# Designing a nanobody against a bacterial transcriptional repressor

A tyrosine sits on one helix of this site, with a valine, a serine and an arginine as neighbors and a pair of strands close by. The target is a transcriptional repressor from Eubacteriales, possibly just one domain of it, and the binder is a nanobody. All structures and binding outcomes here come from computation, and none from experiment.

Target sequence: MADEMLKAKELKTTCRREAILTVLRTAQKPLTAEEVYLAVLPNMHMSVSTAYRTLATLFEKEIVMKEVGQDGKAYFRLNDHRHCHILRCTGCGEVIELSGCPIEPLEKQWAEKTGYQITGHRLELSGLCPKCAAKKDEKPDDK

Starting nanobody: QVQLQESGGGLVQAGGSLRLSCAASGNTYIPPEMGWYRQAPGKEREFVAAIYLNGETDYADSVKGRFTISRDNAKNTVYLQMNSLKPEDTAVYYCASEFGIYWGQGTQVTVSS

Numbering runs sequentially along each chain, without an antibody scheme. Both chains have a Y52, so keep track of whose it is. Mutations are always in the binder, and each design is built on and compared with the best design so far.

## F99->M

In CDR3, F99 rests against target A33, Y52, A74 and F76, and its backbone hydrogen-bonds to K66. What happens when methionine replaces the ring?

Computed binding goes up, and this becomes the best design so far. M99 keeps target Y52, F76 and K66, trading A33 and A74 for L55 and A56. A flexible hydrophobic chain probably reaches the helix more easily.

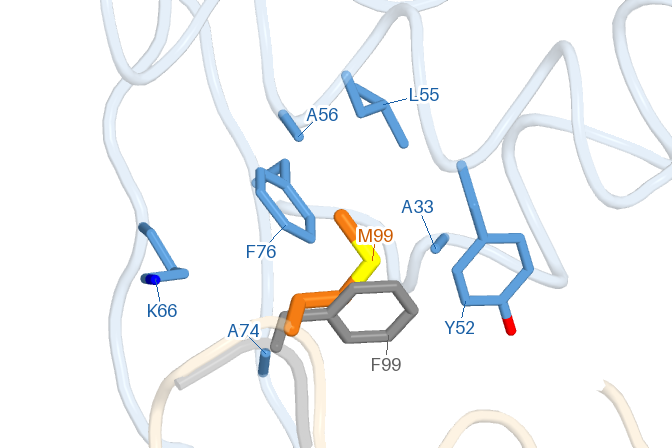
F99->M near target Y52, L55, A56 and F76, with the old side chain gray, the new one orange and target residues blue. In every panel, a dashed line is a polar contact in that particular model; the text counts only contacts that most of the models share.

## Y102->P

Y102, in CDR3, lies against target G72 and hydrogen-bonds to its backbone. Can proline take its place?

The mutation is expected to hurt badly. P102 makes no lasting contact, and although binder P32 gains target Y52, binder E98 loses K73 and E56 loses its packing against V48. This pose seems to rely on the G72 anchor.

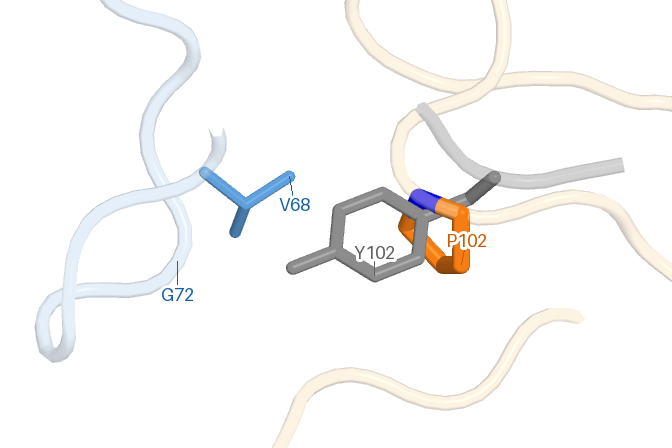
Y102->P beside target V68 and G72.

## E33->L

E33, in CDR1, now leans on target Y52. Would leucine suit that aromatic neighbor?

It is computed to be strongly unfavorable, and the binder can no longer be placed reliably. The one contact does not explain so large a loss.

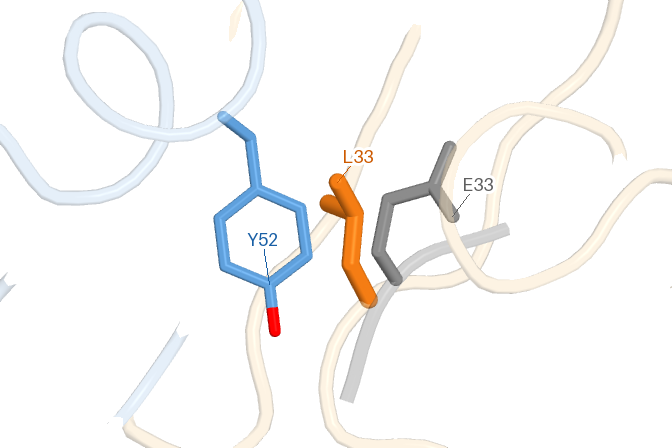
E33->L next to target Y52.

## Y52->R

The binder's Y52, in CDR2, covers target V48, S49 and Y52. How does arginine fare here?

Computed binding falls sharply, with no dependable complex. Arginine removes an aromatic face and brings positive charge near target R53, either of which could be responsible.

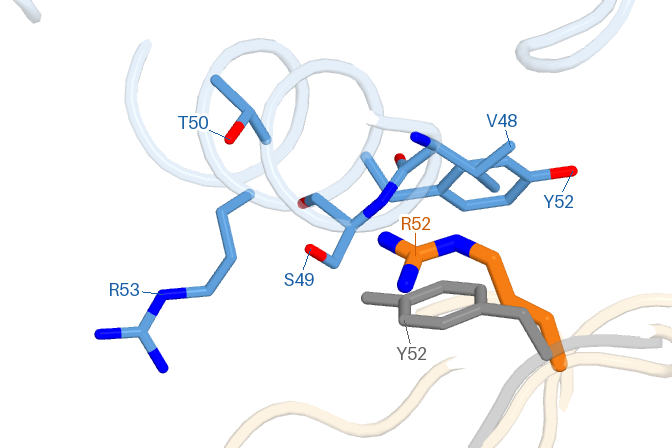
Y52->R laid onto the earlier pose, near target V48, S49, Y52 and R53.

## D58->K

D58, in CDR2, forms a salt bridge with target R53. What if its charge is reversed?

The design is far inferior by the score, and its position is uncertain. Attraction has presumably turned into repulsion.

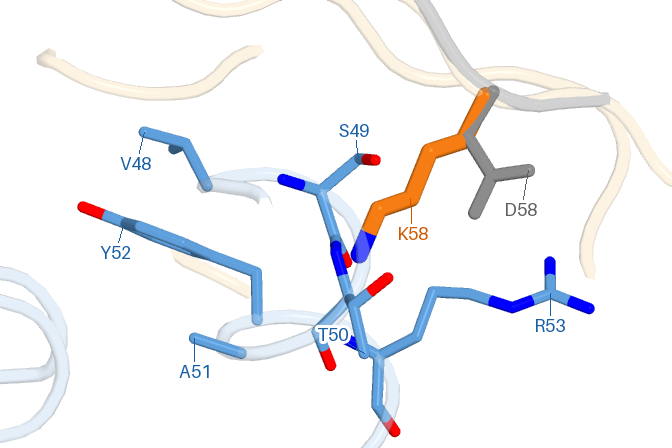
D58->K laid onto the earlier pose, near target S49 and R53.

## Y52->F, G100->Q and I101->Y

Binder Y52 covers target V48, S49 and Y52. In CDR3, G100 grazes K66, while I101 touches K66, V68 and A74. What comes of dropping a hydroxyl and enlarging both CDR3 residues?

The combination is computed to be unfavorable. F52 keeps its partners and M99 gains A33, but Q100 holds nothing steadily and Y101 retains only V68. Thinner contact with the strands may contribute, though this design cannot separate the mutations.

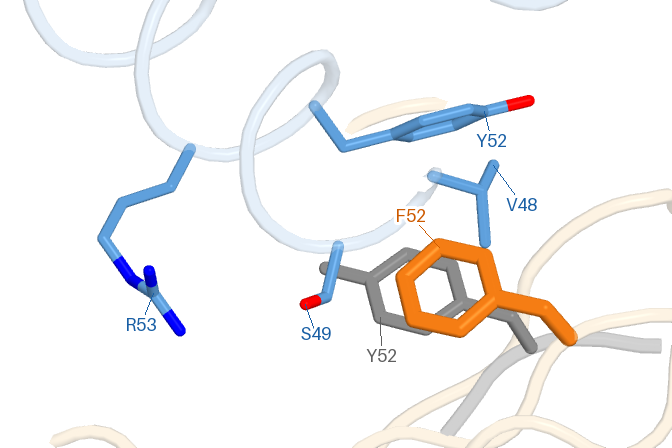
Y52->F among target V48, S49, Y52 and R53.

## Y52->M, D58->Q and E98->D

Besides binder Y52 on the helix and D58 paired with R53, this design alters E98 in CDR3, which touches target K73 and A74 and hydrogen-bonds to the A74 backbone. Do methionine, an amide and a shorter acid serve?

Computed binding drops steeply. M52 keeps the same neighbors, and Q58 hydrogen-bonds to S49 and touches R53, but the salt bridge is gone. D98 only brushes K66 and A74. Lost charge and lost reach are both plausible causes.

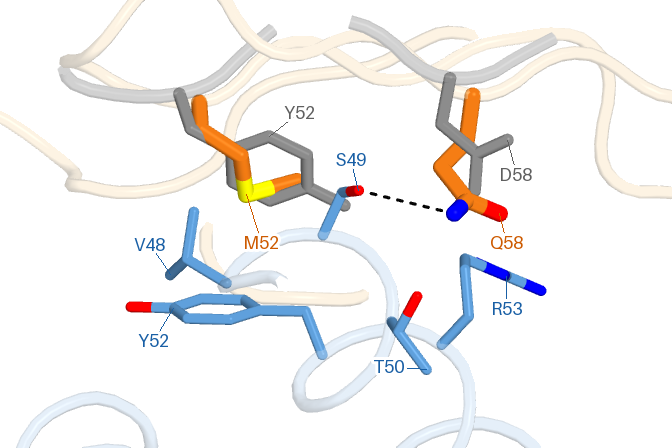
Y52->M and D58->Q near target V48, S49, Y52 and R53.

## Y52->E, E98->K and Y102->D

Binder Y52 sits on the helix, while E98 and Y102 hold the backbone at target A74 and G72. What do new charges at all three do?

They are expected to hurt greatly, and no credible arrangement emerges. Lysine beside target K73 may be repelled, but both aromatic rings vanish too.

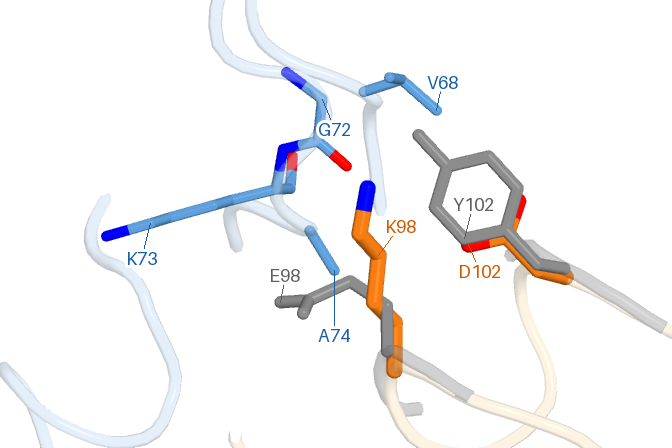
E98->K and Y102->D laid onto the earlier pose, near target G72, K73 and A74.

## D58->Y

An aromatic ring can stack against arginine. Could that replace the salt bridge between D58 and target R53?

The swap is computed to be very unfavorable, leaving the binding mode unresolved. Taken with the lysine result, this suggests that position 58 needs a small acid.

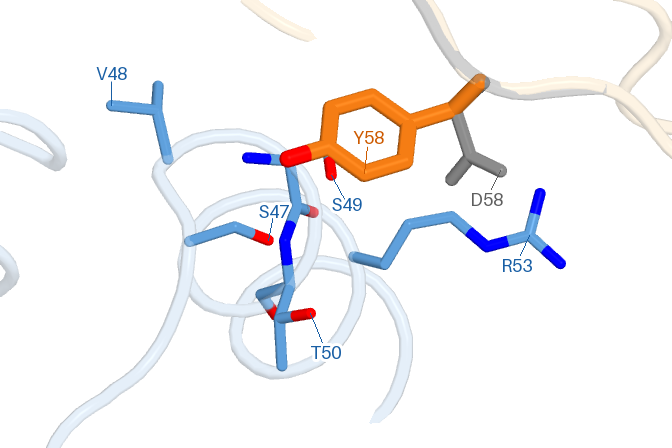
D58->Y laid onto the earlier pose, near target S49 and R53.

## Y52->F

Now binder Y52, over target V48, S49 and Y52, loses its hydroxyl with no other change. Does that matter?

Computed binding goes down. The ring keeps its partners, but binder E98 loses K73 and M99 loses L55. The hydroxyl may help seat the binder, although it shows no hydrogen bond to the target.

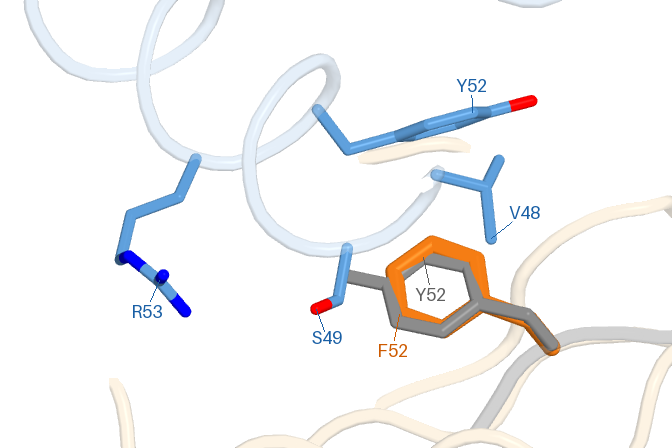
Y52->F on its own, beside target V48, S49, Y52 and R53.

## Y52->N, M99->Y and G100->S

Binder Y52 covers the helix, M99 nestles among target Y52, L55, A56 and F76, and G100 skims K66. What follows when all three become more polar?

This design is much inferior by the score and finds no settled placement. Tyrosine may fit the hydrophobic pocket poorly, though asparagine also removes the ring at 52.

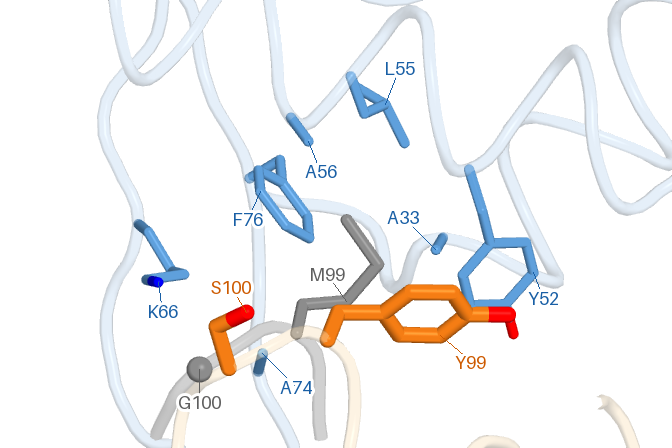
M99->Y and G100->S laid onto the earlier pose, near target Y52, L55, K66 and F76.

## P32->I, E56->D and E98->D

P32, in CDR1, just reaches target Y52. E56, in CDR2, hydrogen-bonds to S49 and the backbone of V48 and S49, while E98 holds A74. How do isoleucine and two shorter acids perform?

They are expected to do serious harm, and the complex is poorly defined. Aspartate preserves charge, but may fall short of those backbone partners.

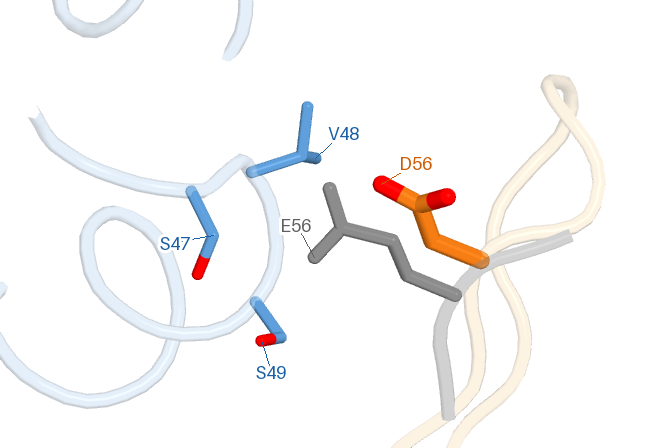
E56->D beside target S47, V48 and S49.

## E33->M, M99->W and G100->M

E33 touches target Y52, M99 occupies the pocket beside it, and G100 lies at the edge of K66. Is there room for more hydrophobic bulk?

Computed binding plunges, and no position can be trusted. Tryptophan may crowd the pocket, but losing E33 could be enough.

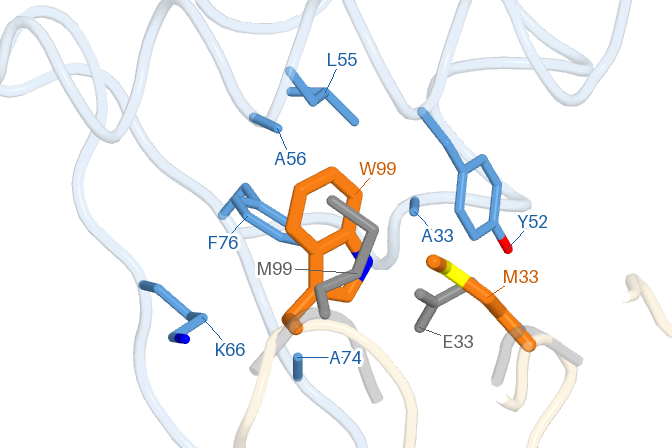
M99->W and E33->M near target Y52, L55, A56 and F76.

## Y29->W, E33->R and Y52->I

Y29, in CDR1, rests on target K73, while binder E33 and Y52 both meet target Y52. What do a larger ring, a reversed charge and a branched chain bring?

The set is computed to be highly unfavorable, without a reliable fit. Positions 33 and 52 have each proved sensitive, so we learn little about W29.

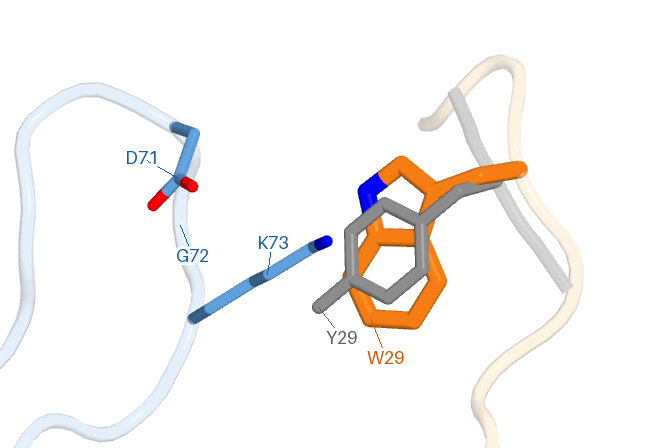
Y29->W laid onto the earlier pose, near target D71, G72 and K73.

## E33->T

Would a small polar residue work where E33 meets target Y52?

Threonine is expected to hurt severely, and the docking is uncertain. Since leucine behaves similarly, glutamate's charge or length may matter in a way the contacts do not reveal.

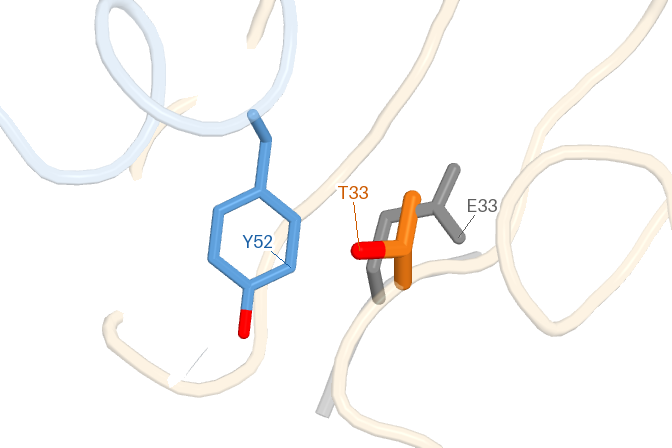
E33->T next to target Y52.

## P32->N, N54->D and Y102->P

P32 lightly brushes target Y52, N54 in CDR2 touches V48, and Y102 holds G72. What happens when an amide, an acid and a proline arrive together?

Computed binding goes up, making this the best design so far. The binder shifts. N32 contacts V48 and hydrogen-bonds to target Y52, while D54 hydrogen-bonds to the side chain and backbone of S49. Binder Y52 and E56 leave V48 for R53, with which E56 forms a salt bridge.

P102 again has no lasting contact. The new polar network probably offsets that loss, but no single mutation can take the credit.

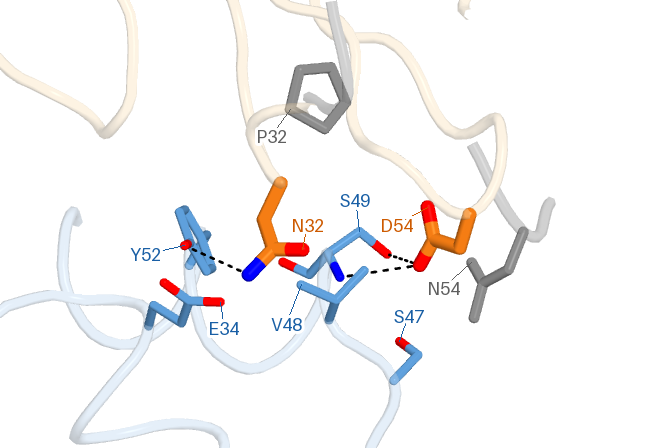
N54->D and P32->N near target V48, S49 and Y52.

## T57->S, S97->R and G100->D

In the shifted pose, the backbone of T57 in CDR2 hydrogen-bonds to target R53. In CDR3, S97 grazes G72, and G100 skims V68, G72 and A74. What do these three mutations change?

The design is about level by the score and is not carried forward. D100 gains K73 and a hydrogen bond to the A74 backbone, but S57 loses its bond, R97 finds no steady partner and binder W103 leaves G72. Gains and losses appear to cancel.

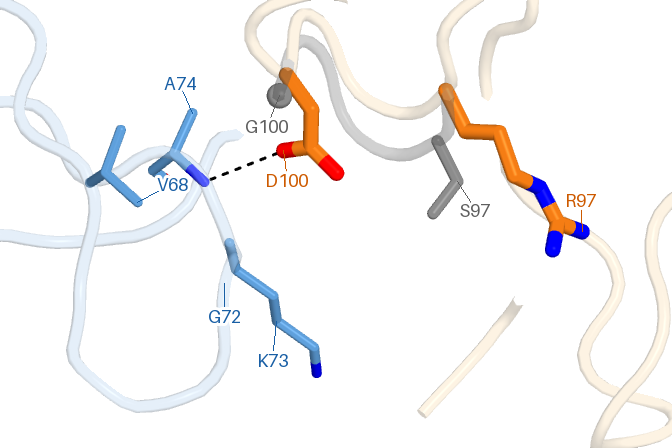
G100->D and S97->R near target V68, G72, K73 and A74.

## Y29->F, E33->Y and E98->D

Y29 now hydrogen-bonds to target K73, and E98 to target Y52, which E33 also touches. Can phenylalanine, tyrosine and aspartate stand in?

They are computed to be strongly unfavorable, with no convincing complex. Both hydrogen bonds are at risk and E33 is gone, so the cause may be shared.

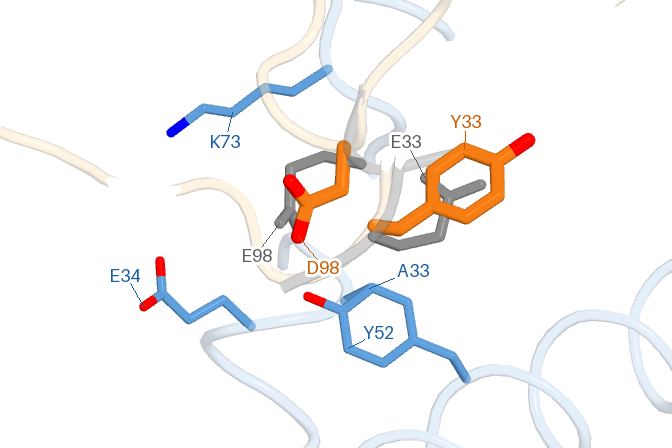
E98->D and E33->Y laid onto the earlier pose, near target Y52 and K73.

## What this target wants

The best design overall carries F99->M, P32->N, N54->D and Y102->P. Its predicted binding is far better than that of the start, and its modelled interface is moderately confident.

Final nanobody: QVQLQESGGGLVQAGGSLRLSCAASGNTYIPNEMGWYRQAPGKEREFVAAIYLDGETDYADSVKGRFTISRDNAKNTVYLQMNSLKPEDTAVYYCASEMGIPWGQGTQVTVSS

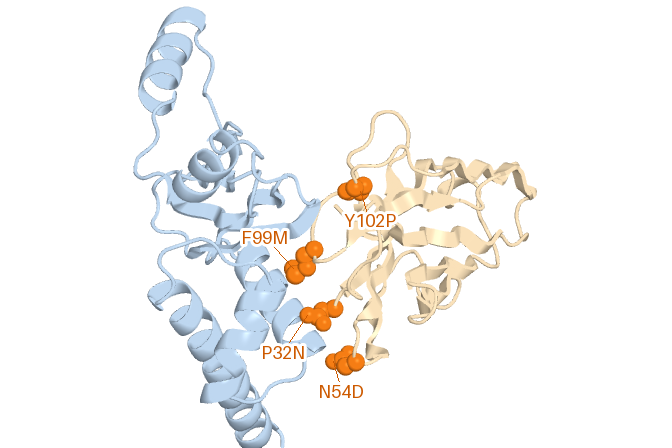
The final complex, with the target pale blue, the binder pale orange and side chains that differ from the start as orange spheres.

The predictions favor surrounding target Y52 with binder N32, E33, Y52, E98 and M99. Position 99 suits a flexible hydrophobic chain reaching L55, A56 and F76, and position 52 prefers a full tyrosine.

They also favor an acidic CDR2, with D54 hydrogen-bonding to target S49 and both E56 and D58 pairing with R53. On the other side, binder Y29 holds target K73, I101 meets V68, and framework W103 rests on Q70 and G72.

In these models, the changes to avoid are replacing E33, Y52 or D58, and removing Y102 without compensating contacts. Shortening E98 and putting tyrosine or tryptophan at 99 also look risky, though those mutations were tested only alongside others.